Recognition of a Pasteurella multocida DNA repair protein by a nanobody

The binder covered a largely helical surface on a DNA repair protein from Pasteurella multocida. Leucine, alanine and aromatic side chains lay there among acidic and polar ones, and a short loop ran along one side. The binder was a nanobody, which approached this surface with its three complementarity-determining loops, CDR1, CDR2 and CDR3.

The target sequence, possibly one domain of the full protein, was: MFIQNLNKEQQSAFLFLAQELIKADGTLEKAEVAILETLKQQTFPDTTEKEIALDKLPQVFNTKIATNSALLELIAIAHADEQYHENEKSLISTYAQAFNVNQDTLFLLETWVKKQIELSKEAMQLLNQ

The starting nanobody sequence was: QVQLQESGGGLVQAGGSLKLSCTASGLTFSIARMGWFRQIARKKREFVASIFADGAIINYLDSVKGRFIISRDDAKNTLYLQMNSLKPEDTAVYYCAASTRISFKNFESEFSYWGQGTQVTVSS

A model of the two together, with the target as the first chain:
Amino acid sequence: MFIQNLNKEQQSAFLFLAQELIKADGTLEKAEVAILETLKQQTFPDTTEKEIALDKLPQVFNTKIATNSALLELIAIAHADEQYHENEKSLISTYAQAFNVNQDTLFLLETWVKKQIELSKEAMQLLNQ
Amino acid sequence: QVQLQESGGGLVQAGGSLKLSCTASGLTFSIARMGWFRQIARKKREFVASIFADGAIINYLDSVKGRFIISRDDAKNTLYLQMNSLKPEDTAVYYCAASTRISFKNFESEFSYWGQGTQVTVSS
């Protein structure tokens, strides 16, 4: 749970980044709205998405912890629907570039998310024994 | 201050080619989605092509698909439009546009920065 590392302004911007990532392969559907509501439950009360331009991201996410927390959550969202589409890949790459996160760091963050997904799959196999 | 400057327009015979360029300043070009729009006389500007910051997502107006090629050179802060097999209906003022909005839509309103345009005239 990395959303808790963000302040309220950062959480509002994060919700917008997440919304656009979820919309990347089409319009919002009922399942995608449910994902956004689940994310909102992890934010401070009355936090709502607020649009932010790419060139303003470093001013709002002004620490490495805030930046990497946001990216880890966004990468996890991109993998949640079992399809990591080209639009989602492109947007994650663009977010990382706007955050001034280099490709080596982005690779480490993506690798960590993949390991968490594999651990979750192993847990589900164990639960079905 | 963001400035976009188009060049490369002119007169060409039908079936010919032109290459448009757009240089950008005052913009973090590497994170911007870039696009080309055109305005045919007395009509609204219409979307022609766009290219995302990473170059992976490219969109074209259906009538130019296969004839026009959008590309970008981030080292030179320059956007290009190679126009092949030109037709008289391609005659328009061509505008360079840029956006730092997070959106996949290609409506005119999604782009915040605009050049002054360059005339392309295709004679039969």

All structures and binding outcomes described here were computed, and none was measured. Residues are numbered sequentially along each chain, not by an antibody convention. Each variant carried one substitution in the nanobody and was compared with the baseline, the best design up to that point.

1. The substitution T28R lengthened a CDR1 residue, Thr28, that had no persistent contact with the target. For this variant, the predicted binding affinity improved. Arg28 formed hydrogen bonds to the backbone of target Gln97 and Ala98 and to target Asn100. These residues lie where a helix ends, and backbone carbonyls at such sites are often free to accept hydrogen bonds. Arginine probably supplied the reach and the donor groups to use them. T28R entered the baseline.

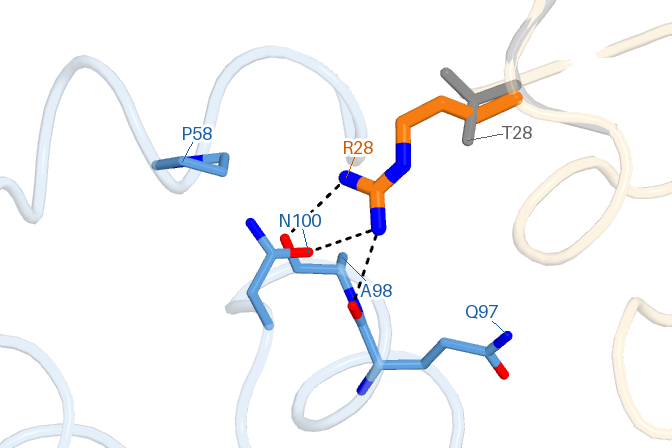
The T28R site with target Pro58, Gln97, Ala98 and Asn100, showing the old side chain in gray, the new one in orange and target residues in blue. Each close-up shows one of several predicted models, with close polar atoms joined by dashes; the text goes by what most predictions agree on, which may be fewer bonds.

2. I102N placed an amide in CDR3, where Ile102 had nestled against target Phe16, Glu20, Leu54, Leu91 and Tyr95. The predicted interaction with the target suffered severely, and the variant was discarded. No reliable bound arrangement emerged for it. The site was mostly nonpolar, so asparagine would probably have given up its hydrogen bonds to water with little in return, while failing to reproduce the shape of isoleucine.

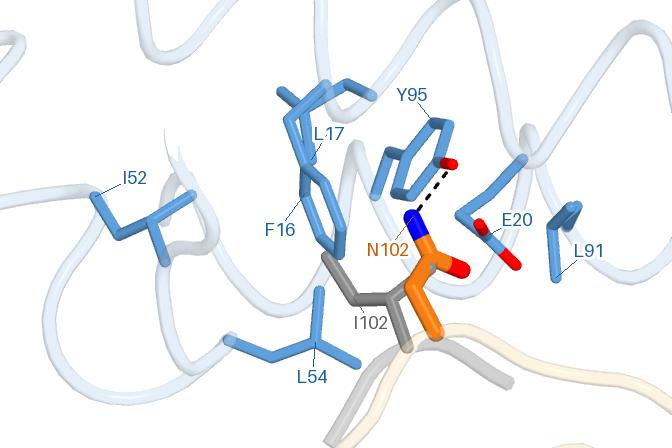
The I102N site with target Phe16, Glu20, Leu54, Leu91 and Tyr95.

3. I31R introduced a long, charged side chain in CDR1, where Ile31 had rested against target Leu54, Asp55, Gln97 and Ala98. Relative to the baseline, it made the nanobody a much poorer predicted binder, and Ile31 stayed. The complex could not be modelled with confidence. Although target Asp55 offered an opposite charge nearby, arginine probably fitted badly into a niche suited to a compact hydrocarbon.

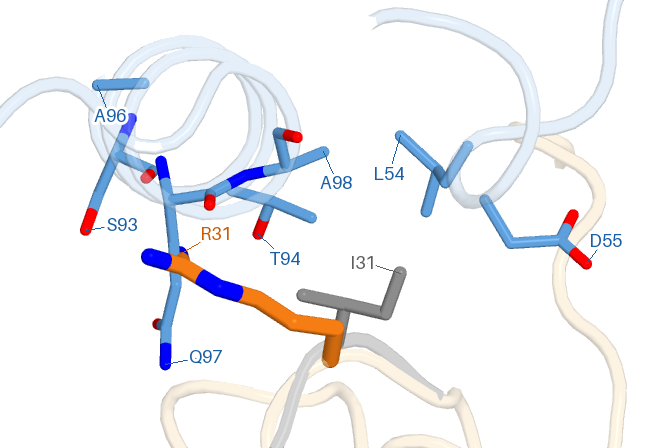
The I31R variant laid onto the baseline pose, with target Leu54, Asp55, Gln97 and Ala98.

4. R28Y put an aromatic ring in place of the nanobody's Arg28, which had hydrogen-bonded to target Asn100 and the backbone of Gln97 and Ala98. In the prediction, the substitution appeared to impair binding greatly, and it was not adopted. The variant had no dependable placement on the target. A rigid ring with a single hydroxyl presumably could not replace the several donors of a flexible arginine.

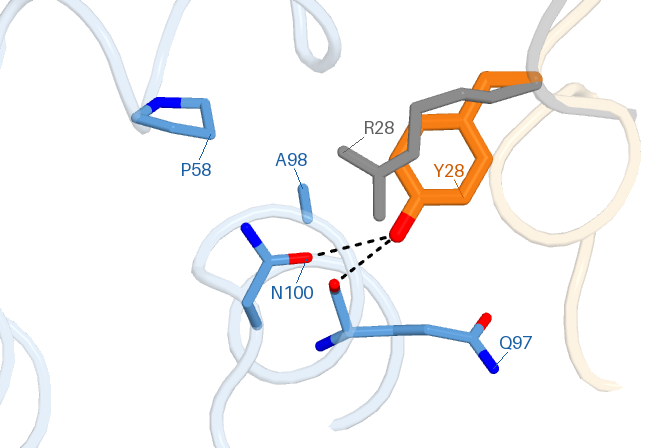
The R28Y site with target Pro58, Gln97, Ala98 and Asn100.

5. T100W enlarged Thr100 in CDR3. This residue had made a backbone-to-backbone hydrogen bond with target Leu54, and had both leaned on and hydrogen-bonded to target Asp55. Computed binding strength seemed far lower than for the baseline, which stood unchanged. The position of the variant on the target was uncertain. With the two backbones so close together, there may have been too little room for an indole ring.

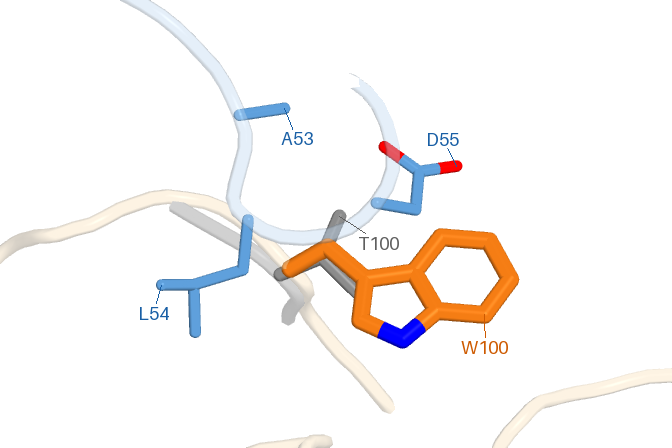
The T100W site with target Ala53, Leu54 and Asp55.

6. F104W exchanged one aromatic residue for another in CDR3, where Phe104 had lain against target Ala24, Asn87 and Leu91. The variant lost much of its predicted affinity and was set aside. No trustworthy complex was obtained. Aromatic character alone was evidently insufficient, and the larger ring system, with its polar NH group, probably did not match a patch that accommodated a phenyl ring.

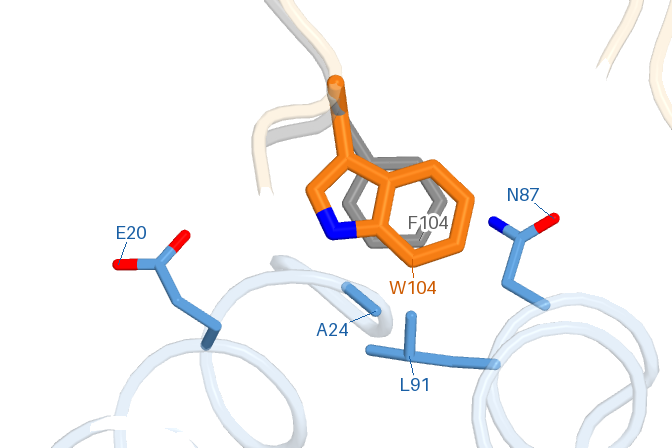
The F104W site with target Glu20, Ala24, Asn87 and Leu91.

7. D54N removed the charge from Asp54 in CDR2, which had contacted target Ser90 and formed a hydrogen bond with it. For this variant, the predicted affinity declined, so the aspartate remained. Asn54 hydrogen-bonded to target Ser93 instead and no longer engaged Ser90. A carboxylate is generally a stronger acceptor for a serine hydroxyl than an amide is, which may explain why the new bond did not make up for the old one.

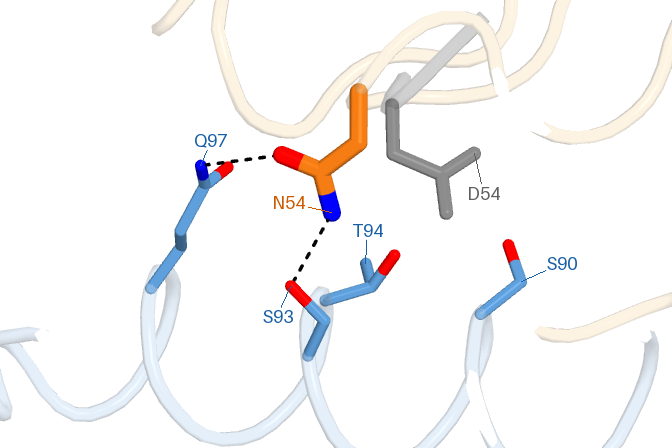
The D54N site with target Ser90, Ser93, Thr94 and Gln97.

8. S103T added a methyl group to Ser103, a CDR3 residue that had only grazed target Glu20. The predicted interaction was essentially unaffected, and the baseline kept its serine. Thr103 had the same marginal contact with that glutamate. Although it lay between two closely engaged nanobody residues, this side chain seemed to take little part in recognition.

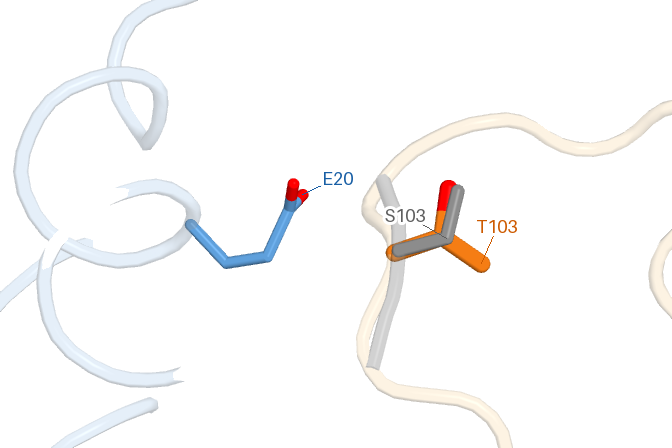
The S103T site with target Glu20.

9. I31V shortened the nanobody's Ile31 by one carbon at its site against target Leu54, Asp55, Gln97 and Ala98. Relative to the baseline, the variant was a poorer binder in the model and was not retained. Val31 kept three of these partners but lost target Asp55, which the nanobody's Arg28 now touched instead. That compensation apparently fell short. Taken with I31R, the result suggested that the niche was best filled by a nonpolar side chain of isoleucine's size.

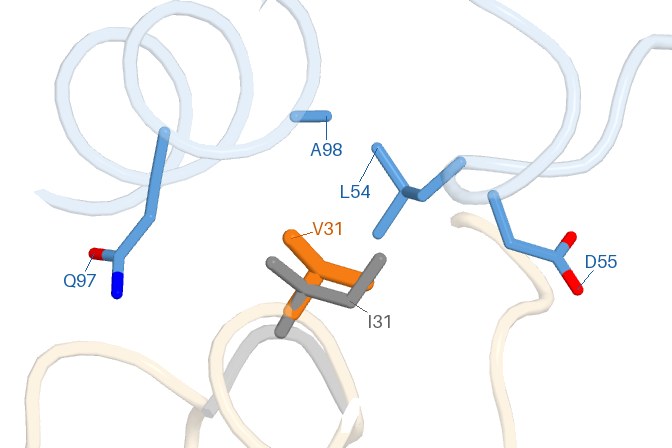
The I31V site with target Leu54, Asp55, Gln97 and Ala98.

10. I102L moved the branch point of the nanobody's Ile102, the residue seated among target Phe16, Glu20, Leu54, Leu91 and Tyr95. The substitution appeared to impair modelled binding severely and was dropped. The variant could not be positioned reliably. Since leucine matches isoleucine in volume and nearly in hydrophobicity, shape was the likely cause, acting either on the fit to the pocket or on the conformation of CDR3.

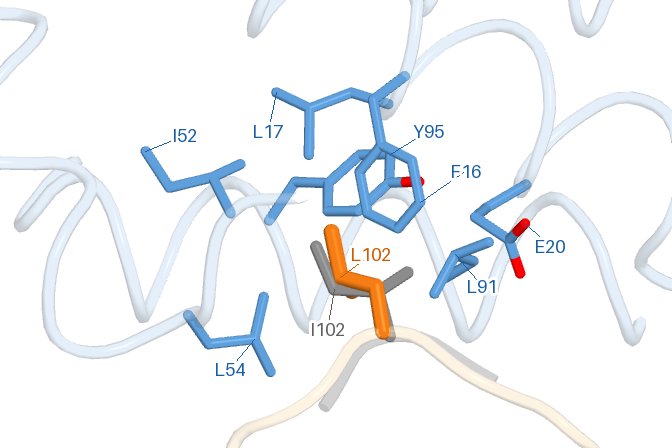
The I102L site with target Phe16, Glu20, Leu54, Leu91 and Tyr95.

11. T100L removed the hydroxyl of the nanobody's Thr100, a residue that had hydrogen-bonded to the backbone of target Leu54 and to Asp55 while lying against the latter. Predicted binding strength seemed higher than for the baseline. Leu100 preserved the backbone bond and the contact with target Asp55, but gave up the hydrogen bond to that aspartate. That bond may have been worth little in competition with water, and leucine may have covered the surface better without the bulk of tryptophan. T100L joined T28R in the baseline.

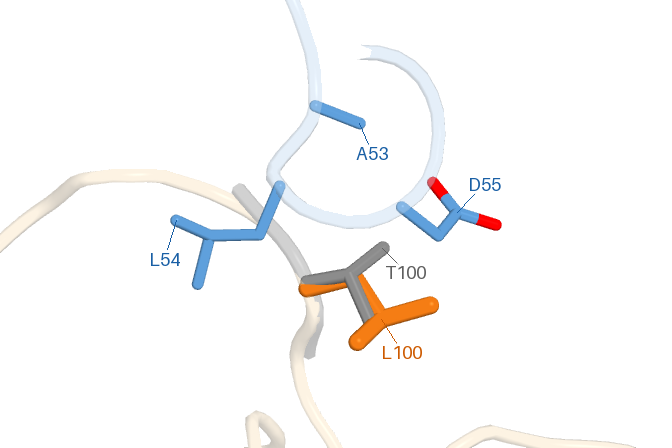
The T100L site with target Ala53, Leu54 and Asp55.

12. R101N replaced Arg101 in CDR3, which had formed a salt bridge with Glu51 in the target's loop. The variant lost a great deal of predicted affinity, and the arginine was kept. Asn101 merely brushed the glutamate. Being both shorter and neutral, it could not sustain the ion pair, whose loss was the likely reason for the decline.

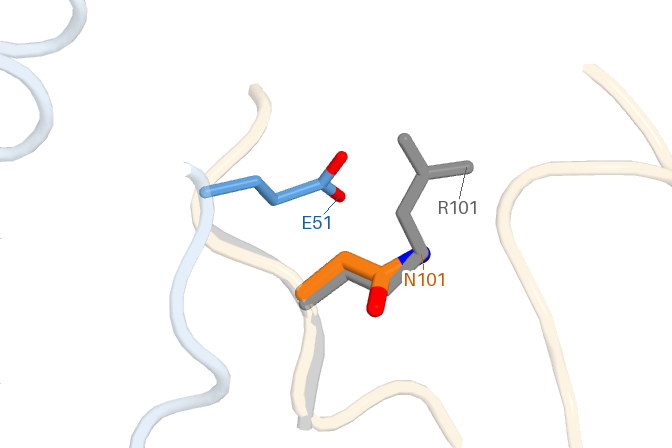
The R101N site with target Glu51.

13. I102D brought a carboxylate to the place where the nanobody's Ile102 had met target Phe16, Glu20, Leu54, Leu91 and Tyr95. For this variant, the computed affinity declined steeply, leaving the baseline as it was. No credible binding geometry was found. Aspartate lacked the shape of isoleucine, as asparagine and leucine had, and it probably bore the further cost of burying a negative charge near target Glu20.

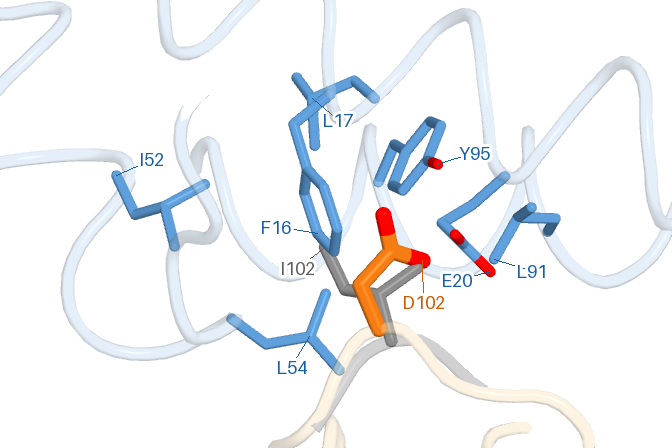
The I102D variant laid onto the baseline pose, with target Phe16, Glu20, Leu54, Leu91 and Tyr95.

14. R28Y was made again, now in the nanobody carrying Leu100. Here Arg28 had hydrogen-bonded to target Asn100 and the backbone of Gln97 and Ala98, and had also rested on Ala98. The predicted interaction suffered, though less than on the earlier background, and Arg28 remained. This time a complex could be modelled, in which Tyr28 only skimmed target Gln97 and Asn100. The missing hydrogen bonds supported the inference that this position contributed through donors able to reach the end of the helix.

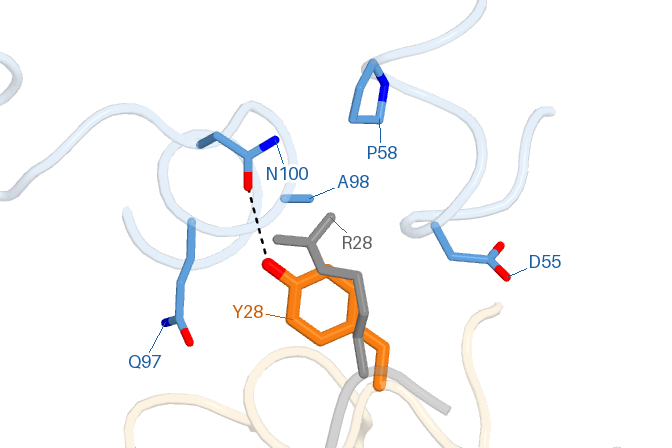
The R28Y site with target Asp55, Pro58, Gln97, Ala98 and Asn100.

15. L100I substituted an isomer for the nanobody's Leu100, which had lain against target Asp55 and shared a backbone hydrogen bond with target Leu54. Relative to the baseline, it made the nanobody a far poorer predicted binder and was not carried forward. Ile100 kept both interactions and added a contact with target Ala53, so the contacts did not explain the loss. One possibility was that branching at the beta carbon, next to the backbone, strained the loop.

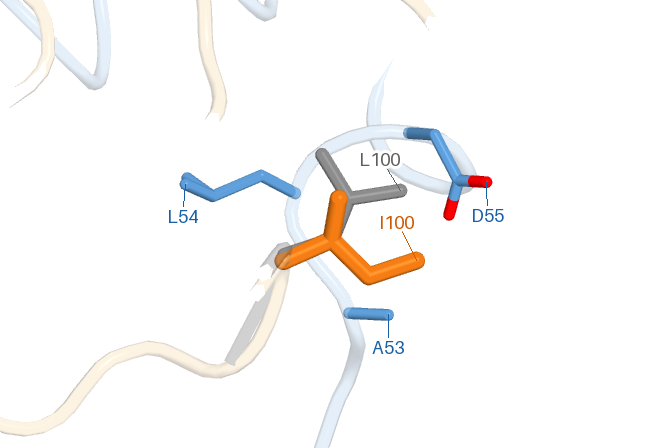
The L100I site with target Ala53, Leu54 and Asp55.

16. S30D placed a carboxylate in CDR1, where Ser30 had made only glancing contact with target Gln97. In the prediction, the substitution appeared to improve binding. Asp30 settled against the glutamine and formed a hydrogen bond with it. A glutamine amide can donate to a carboxylate, and the slightly longer aspartate probably closed a gap that serine had left. S30D was added to the baseline.

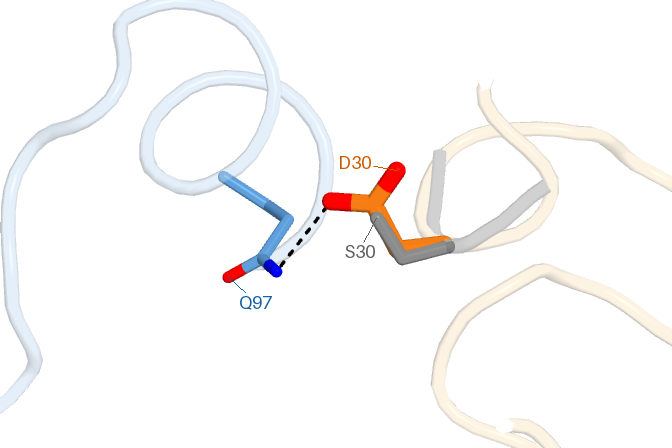
The S30D site with target Gln97.

17. L100T restored the starting residue in place of the nanobody's Leu100, which had touched target Asp55 and bonded through its backbone to target Leu54. Modelled binding strength seemed lower than for the baseline, and leucine was retained. Thr100 kept those interactions and regained its hydrogen bond to target Asp55, to no net benefit. The preference for leucine thus held with Asp30 present. Threonine and isoleucine are both beta-branched, so shape may have mattered more here than an additional polar contact.

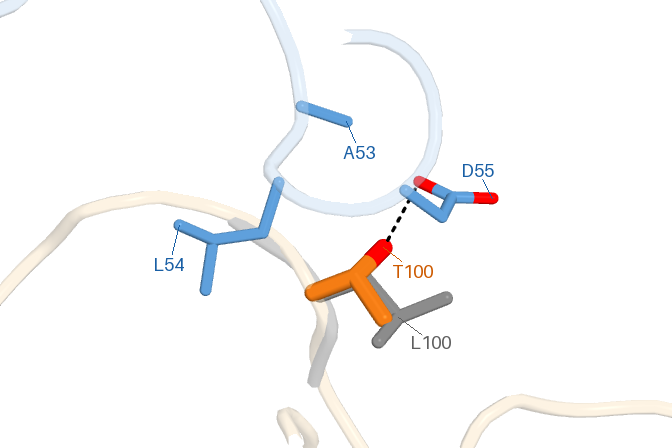
The L100T site with target Ala53, Leu54 and Asp55.

The best design carried T28R, S30D and T100L. It was predicted to bind far better than the starting nanobody, and its interface was modelled with confidence.

Its sequence was: QVQLQESGGGLVQAGGSLKLSCTASGLRFDIARMGWFRQIARKKREFVASIFADGAIINYLDSVKGRFIISRDDAKNTLYLQMNSLKPEDTAVYYCAASLRISFKNFESEFSYWGQGTQVTVSS

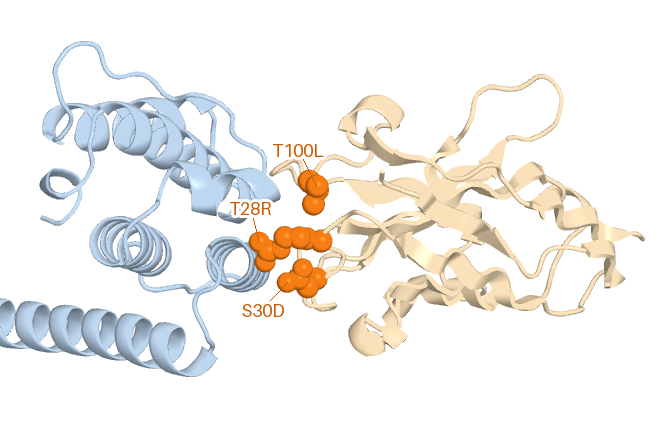
The whole final complex, with the target in pale blue, the nanobody in pale orange and the side chains that differ from the start as orange spheres.

On this target, the predictions favored closely fitted nonpolar side chains at the heart of the interface. These were nanobody Ile102 in the pocket around target Phe16, Leu91 and Tyr95, nanobody Ile31 between target Leu54 and Ala98, and nanobody Phe104 against target Ala24 and Leu91. At nanobody position 100 they favored leucine, lying on target Asp55 and pairing its backbone with that of target Leu54. Nanobody Ile57 also contacted target Asn87 and Ser90, but was never varied.

Around this core, the predictions favored polar groups matched to particular partners. The nanobody's Arg28 reached the target's helix end at Gln97, Ala98 and Asn100, its Asp30 bonded to target Gln97, its Asp54 bonded to target Ser90, and its Arg101 paired with target Glu51. Nanobody position 103 accepted serine or threonine. In the binder, the predictions argued against polar or charged residues at 102, arginine at 31, tryptophan at 100 or 104, tyrosine at 28, and asparagine at 54 or 101. They also argued against assuming that similar aliphatic residues were interchangeable, since valine at 31, isoleucine at 100 and leucine at 102 each weakened predicted binding.